# Fitting a helical minibinder to a YdhG-like domain

How does a small protein grip a surface where exposed aromatic rings lie among lysines, an arginine and many uncharged polar groups? Covering the rings shields them from water, but any polar neighbor buried along with them needs a new partner. This is the problem posed by our target, a YdhG-like domain-containing protein from Lentilactobacillus.

Target sequence: MPKKPSVRNFNEYVSISAPGAQPLLIGLRNQILSETESVSETISWSQPFFVLPDKKISTSAYKDHVSLQTSLDLTDSITSQAKAAGYTTGQKRLNIKFDQELPTQIISEIIKQSANP

Starting binder, 71 residues: DEEEESLINQAYVDFLFEQARKYLKDDEVEALEFLAIFLEDYVEDESEEVELSPEQQELWAEIKRAVKAAQ

Structure prediction before any mutation:
């Protein structure tokens, strides 16, 4: 059976992602890096991770959406804001479809939550 | 390209399940919890293109129970 291509860094992950996911992934990375000071980028399970002192954030691309995942449960405030703005969430993730803009304010709250647990 | 992409997604899900099995065995709950987030995106958002074996279905239920128990 074919295997998912090995990925060595974020740029390689973007290059193998669906075209619709690529600008979202790039935007997510730029926001995470600009809003954190002590973050390390790594690849785990062939997915990009942003490792903070106590917590982790990851991004991933699927056929029709991009997800931002975090070590912490999203707060009720974050999930309510996401729902009101038309985004779906899981317990520890935010989903962004290819035809949606990045919800930068919600993403900023998630980054803040993970950087200052 | 769609057929190849689906086979690649299936192989990746199989890989994630094998990692999850290891984390369950080794009691690596934090890693399992994070990995389960990725599995949910494949299993529950793209279920029509990723098929779970009966063994994987049982394992997925076990993963969800373990993650819930850790909360």
């Amino acid at each position: 059976m074919p295997k998912k291509p090995s990925v060595r860094n974020f740029n390689e992950y973007v290059s193998i992602s669906a075209p619709g996911a690529q600008p979202l992934l790039i935007g997510l990375r730029n926001q995470i890096l600009s809003e954190t000071e002590s973050v390390s980028e790594t690849i785990s399970w062939s997915q990009p991770f942003f490792v903070l002192p106590d917590k982790k954030i990851s991004t991933s691309a699927y056929k029709d959406h991009v997800s931002l995942q975090t070590s912490l449960d999203l707060t009720d405030s974050i999930t309510s804001q996401a729902k009101a703005a038309g985004y779906t969430t899981g317990q520890k993730r935010l989903n962004i479809k290819f035809d949606q803009e990045l919800p930068t304010q919600i993403i900023s709250e998630i980054i803040k939550q993970s950087a200052n647990p | 390209d769609e057929e190849e992409e689906s086979l690649i997604n299936q192989a990746y899900v199989d890989f994630l399940f094998e990692q999850a099995r290891k984390y369950l065995k080794d009691d690596e709950v934090e890693a399992l919890e994070f990995l389960a987030i990725f599995l949910e995106d494949y299993v529950e958002d793209e279920s029509e293109e990723v098929e779970l074996s009966p063994e994987q279905q049982e394992l997925w239920a076990e993963i969800k129970r373990a993650v819930k128990a850790a909360q």

All structures and effects here are computed: a score for the predicted interface decides each outcome, and nothing is measured in an assay. Each design makes one or more replacements in the template, meaning the best binder so far, and is compared with it.

## Helix 2 against the target's strands

The first design, F38→H, scores about level with the template, which stays as it is. Binder F38 lies against target W45, Q47, F49, S58, S60 and Q69. Histidine gives up most of this packing but hydrogen-bonds to target Q47 and Y62, so the polar gains may offset the loss.

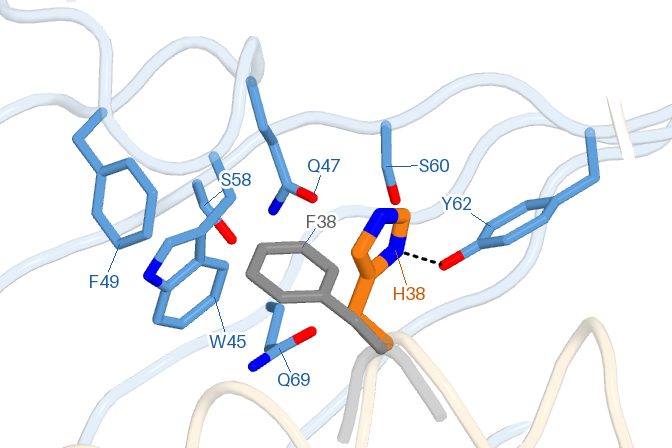
F38→H among target W45, Q47, F49 and Y62, with the old side chain gray, the new one orange and target residues blue. These views use one predicted model apiece and draw its polar contacts as dashes; a bond that most other predictions lack is treated as absent in the text.

D41→Q is predicted to stabilize the complex. The binder's aspartate hydrogen-bonds to target Y62, H65 and S67 and forms a salt bridge with R93. Glutamine keeps those hydrogen bonds, exchanges the salt bridge for a hydrogen bond and also reaches target Q69. A longer side chain that can both donate and accept probably suits this polar patch better. Q41 enters the template.

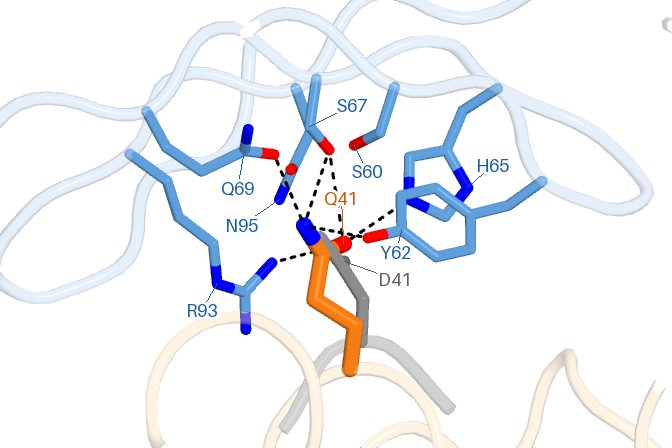
D41→Q with target Y62, H65, S67, Q69 and R93.

## Around target W45

Y23→H/A31→T is inferior by the score. Binder Y23 both packs against target W45 and hydrogen-bonds to it, whereas histidine only grazes the ring. T31 and binder Q19 gain contact with W45, apparently without compensating, though the two replacements cannot be judged separately.

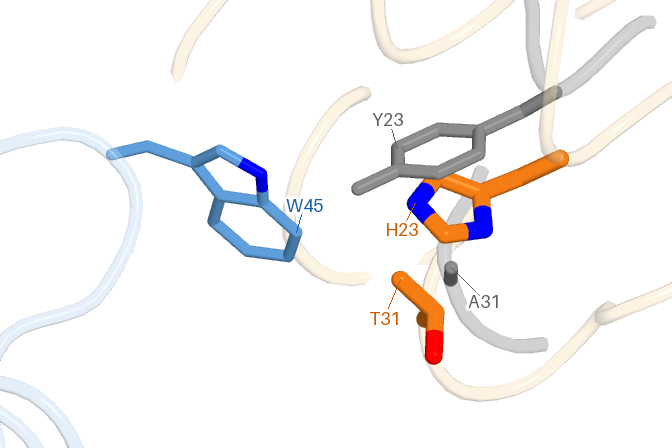
Y23→H/A31→T beside target W45.

L16→W/L35→W is predicted to weaken binding severely. In the template, binder L35 rests on target W45 and L16 lies just at its edge. With tryptophans at both positions, no reliable bound arrangement emerges. Crowding is a plausible cause, but either replacement could be responsible.

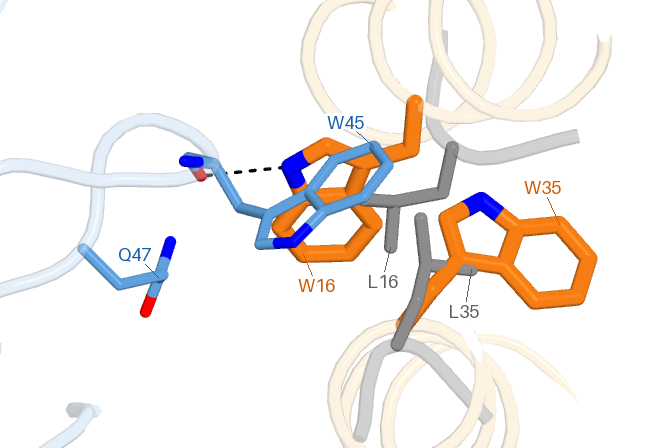
L16→W/L35→W near target W45 and Q47.

F15→H scores below the template. The binder's phenylalanine packs against target W45, while histidine finds no lasting partner. A smaller, more polar ring is presumably a poorer cover for the tryptophan, and here no hydrogen bond makes up for it.

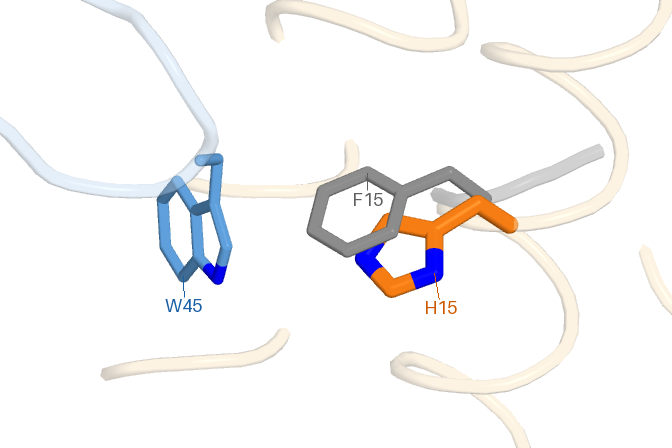
F15→H next to target W45.

With Y12→G/E48→N, the score falls steeply. Binder Y12 packs against target W45 and Q47 and hydrogen-bonds to the backbone of the first and to the second. Glycine loses all of this and is also a poor helix former. Meanwhile, binder E48 touches target Y62 and bonds to the K63 backbone, whereas asparagine only brushes K63. Both losses may contribute.

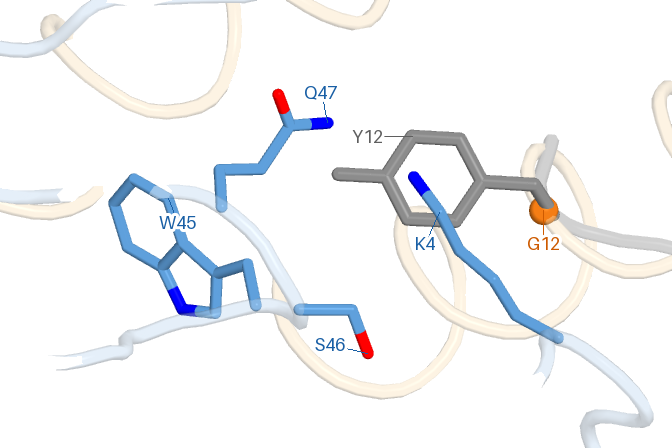
Y12→G with target K4, W45, S46 and Q47.

## The site of binder position 34

F34→G is predicted to destabilize the complex greatly. Binder F34 nestles among target W45, F49, K56, S58, Q69, T70 and S71, and without its side chain the binder has no confidently predicted placement. Because this replacement comes alone, it is good evidence that F34 anchors the modelled interface.

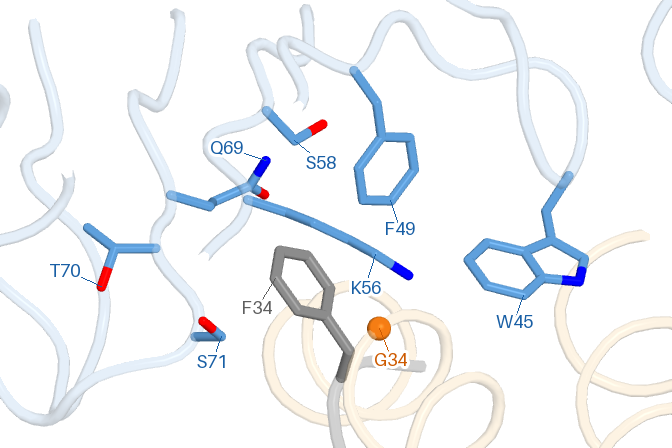
F34→G amid target W45, F49, K56, S58, Q69, T70 and S71.

F34→H/E40→Q/E49→K also scores far below the template. It puts a polar ring in the phenylalanine's place and removes the acids behind two salt bridges, binder E40 to target R93 and binder E49 to target K63. The docking becomes uncertain, so the damage cannot be traced to particular contacts.

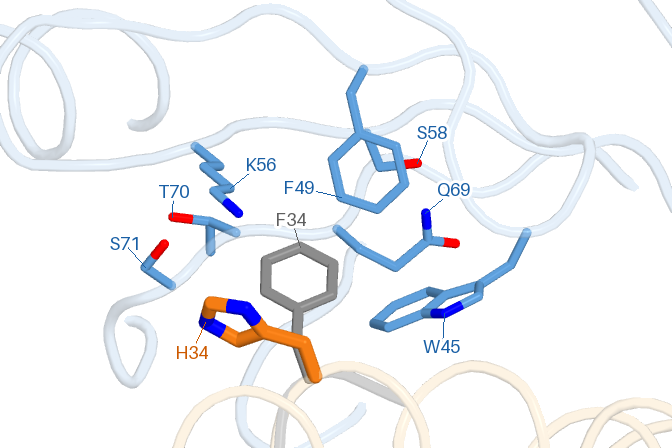
F34→H, overlaid on the template's pose, with target W45, F49, K56 and Q69.

For F15→I/F34→P, predicted binding is much weaker. Both binder rings normally touch target W45, and without them no dependable pose is found. Proline also lacks the backbone NH that a helix needs, so it may distort helix 2. The result says little about I15 alone.

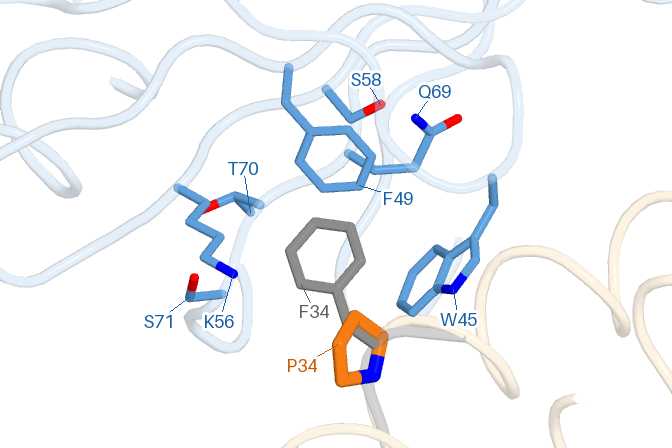
F34→P, superimposed on the template's pose, with target W45, F49, K56 and Q69.

## Helix 1 and the near end of helix 2

F15→W/D45→S is superior by the score. Where binder F15 touches only target W45, tryptophan also reaches P2, K3 and K4 at the target's N-terminus. Binder D45 only skims target H65, and serine makes no consistent contact. The larger ring is the likelier source of the gain, although it is not tested alone. Both replacements are carried forward.

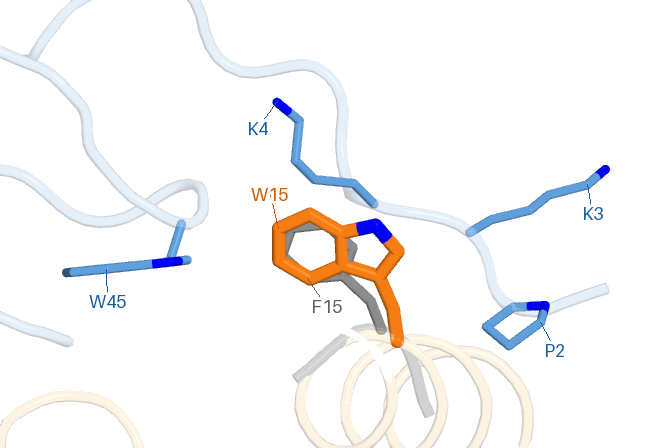
F15→W with target P2, K3, K4 and W45.

E2→L/A11→V/F34→L is predicted to weaken binding. Binder L34 retains target W45 but loses F49, K56, T70 and S71, suggesting that leucine cannot fill the space of a flat ring. V11 gains packing on target K3, and position 2 loses only a faint contact with target K63.

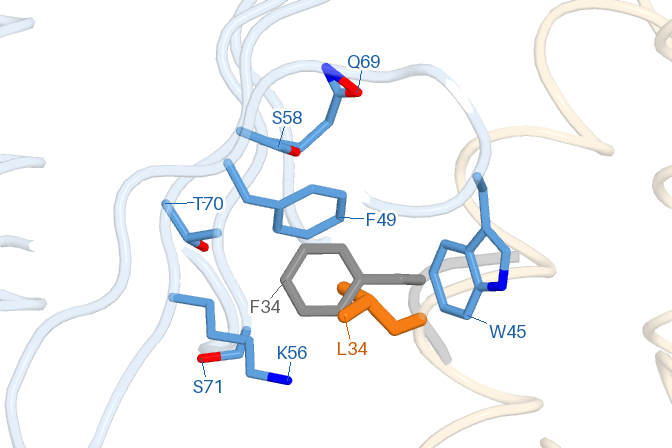
F34→L with target W45, F49, K56, T70 and S71.

A31→D/E46→Y is predicted to stabilize the complex substantially. Binder A31 packs on target W45, whereas aspartate forms a salt bridge with nearby target K56. Binder E46 has no regular partner, but tyrosine lies against target Y62 and K63. A matched charge and added aromatic packing could each help, and their shares are unknown. Both join the template.

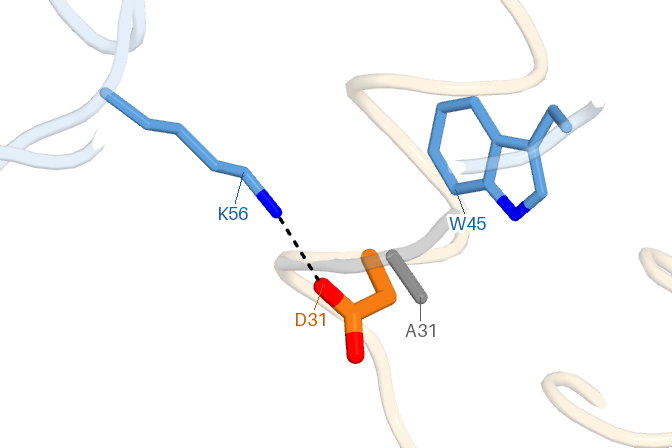
A31→D with target W45 and K56.

F34→M/Q71→L scores below this new template. Methionine preserves much of binder F34's packing and its backbone hydrogen bond to target Q69, but misses target S58 and T70. A flexible chain may fill the site less snugly than a ring. At the binder's C-terminus, L71 loses only a marginal contact with target Q91.

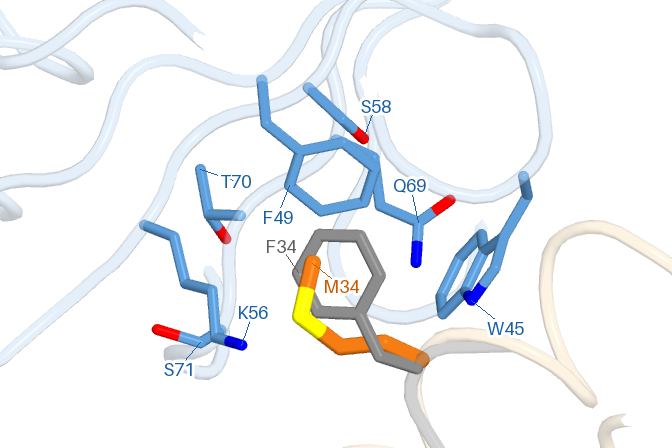
F34→M with target W45, F49, K56, S58, Q69, T70 and S71.

E33→Q/F34→M is markedly inferior by the score. This time methionine misses target K56 and S58. Binder E33 has a hydrogen bond to target Q91 and a salt bridge to K92, while glutamine scarcely reaches K92. Since the previous design shares M34, the steeper drop hints that Q33 gives up useful contacts and supplies nothing in return.

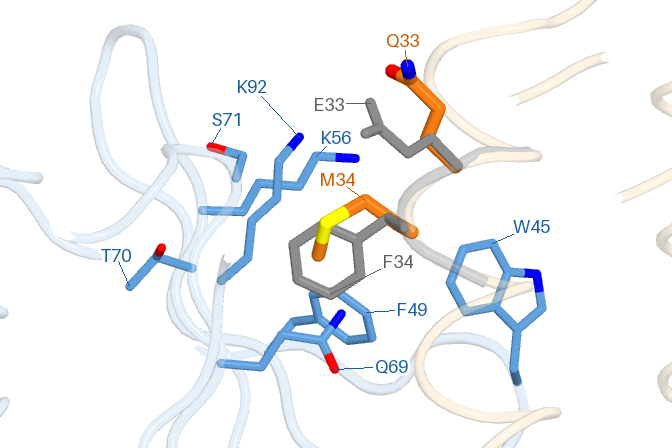
E33→Q/F34→M with target W45, F49, K56, S71 and K92.

S6→A/E33→I/L35→V is predicted to strengthen binding. Binder I33 also forfeits the glutamate's polar bonds, but it packs against target S71 and K92, whose long carbon chain can accommodate a nonpolar neighbor. Binder V35 touches target W45 as leucine does, and position 6 stays out of contact. All three are carried forward.

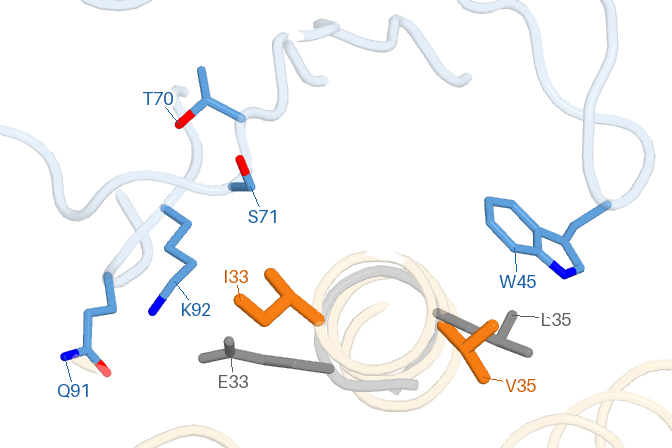
E33→I/L35→V with target W45, T70, S71, Q91 and K92.

The reversal V35→L scores far below the template. This isolates position 35 and shows that valine matters in the present setting. Both side chains pack on target W45, so their own contacts do not explain the gap. With leucine, binder D31 loses target W45, I33 loses target S71 and Y12 loses its bond to target Q47. Despite some gains at binder F34 and F38, the extra bulk may seat the helices less well.

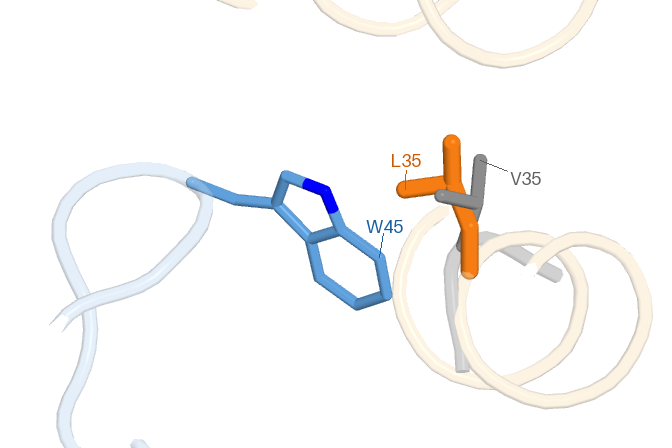
V35→L against target W45.

## The binder's termini and the far end of helix 2

I8→M/Q71→N leaves the score essentially unchanged, and the template is retained. Binder I8 packs along target P2, K3 and K4, while methionine only brushes K3 and P5. Binder N71 gains hydrogen bonds to target D73 and K92, which glutamine hardly reaches. The effects may cancel, or both may be small.

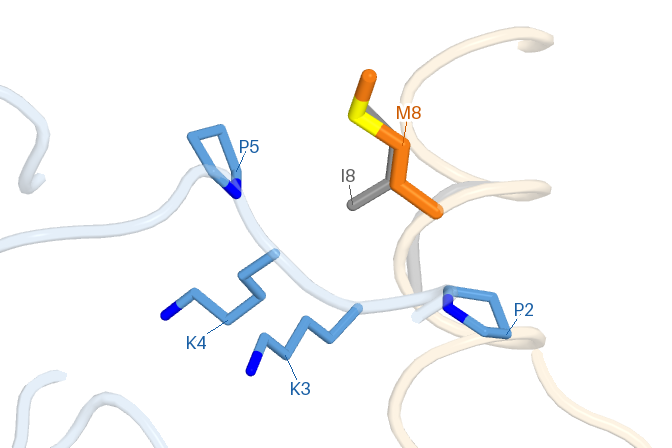
I8→M with target P2, K3, K4 and P5.

E4→V/E49→L/Q71→F is predicted to destabilize the complex badly. Binder E4 packs on target P2, E49 skims target K63, and Q71 lies loosely by target D73 and K92. None of the nonpolar substitutes finds a stable partner. The pose shifts, and binder L7 and I8 lose target P2, though which replacement drives this is unclear.

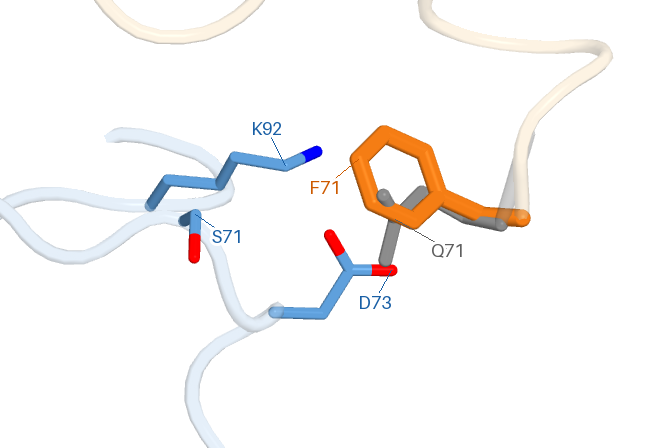
Q71→F near target S71, D73 and K92.

Q41→D/S45→D, which restores two starting residues, is far inferior by the score. Both aspartates form salt bridges with target R93. However, binder D41 bonds to target Y62 in place of glutamine's network with H65, S67 and Q69, and binder E44 loses its own bridge to R93. The acids may be competing for one arginine, and the result agrees with the earlier preference for Q41.

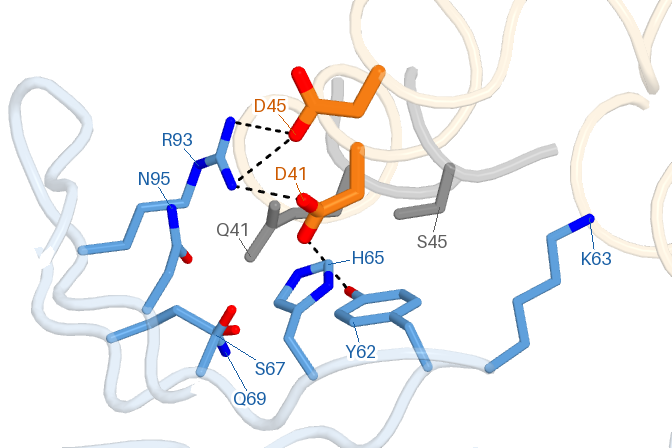
Q41→D/S45→D with target Y62, H65, S67, Q69 and R93.

## The whole interface

The best design carries S6→A/F15→W/A31→D/E33→I/L35→V/D41→Q/D45→S/E46→Y. It scores far above the starting binder, and its interface is predicted with confidence.

Final sequence: DEEEEALINQAYVDWLFEQARKYLKDDEVEDLIFVAIFLEQYVESYSEEVELSPEQQELWAEIKRAVKAAQ

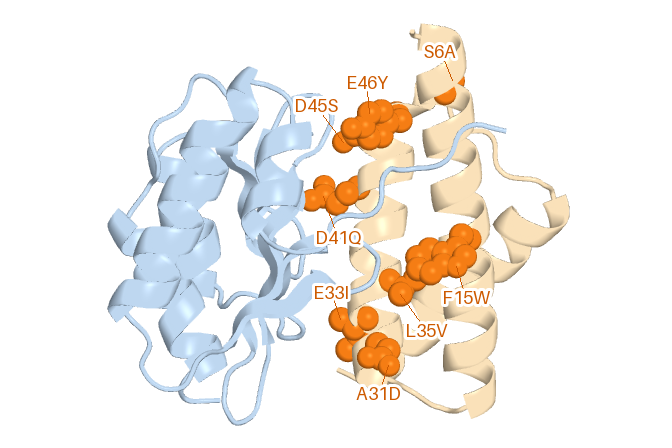
The final complex, with the target pale blue, the binder pale orange and side chains that differ from the start as orange spheres.

The predictions favor a nonpolar cover over target W45 and F49, anchored by phenylalanine at binder position 34. Every design that replaces it scores lower, whether with glycine, histidine, proline, leucine or methionine. Binder Y12, W15 and Y23 surround W45 with large rings, the tyrosines adding hydrogen bonds, while position 35 does best with compact valine. Position 38 accepts phenylalanine or histidine.

Around this core, the clearest preference is for glutamine at binder position 41, bonding to target H65, S67, Q69 and R93. The favored design also has an acid at 31 facing target K56, isoleucine at 33 along target K92 and tyrosine at 46 against target K63, though each of these is supported only in combination with other replacements.

The predictions argue against shrinking the rings of helix 1, adding bulk at position 35, crowding more acids around target R93 and placing nonpolar side chains at the periphery where they have nothing to pack against.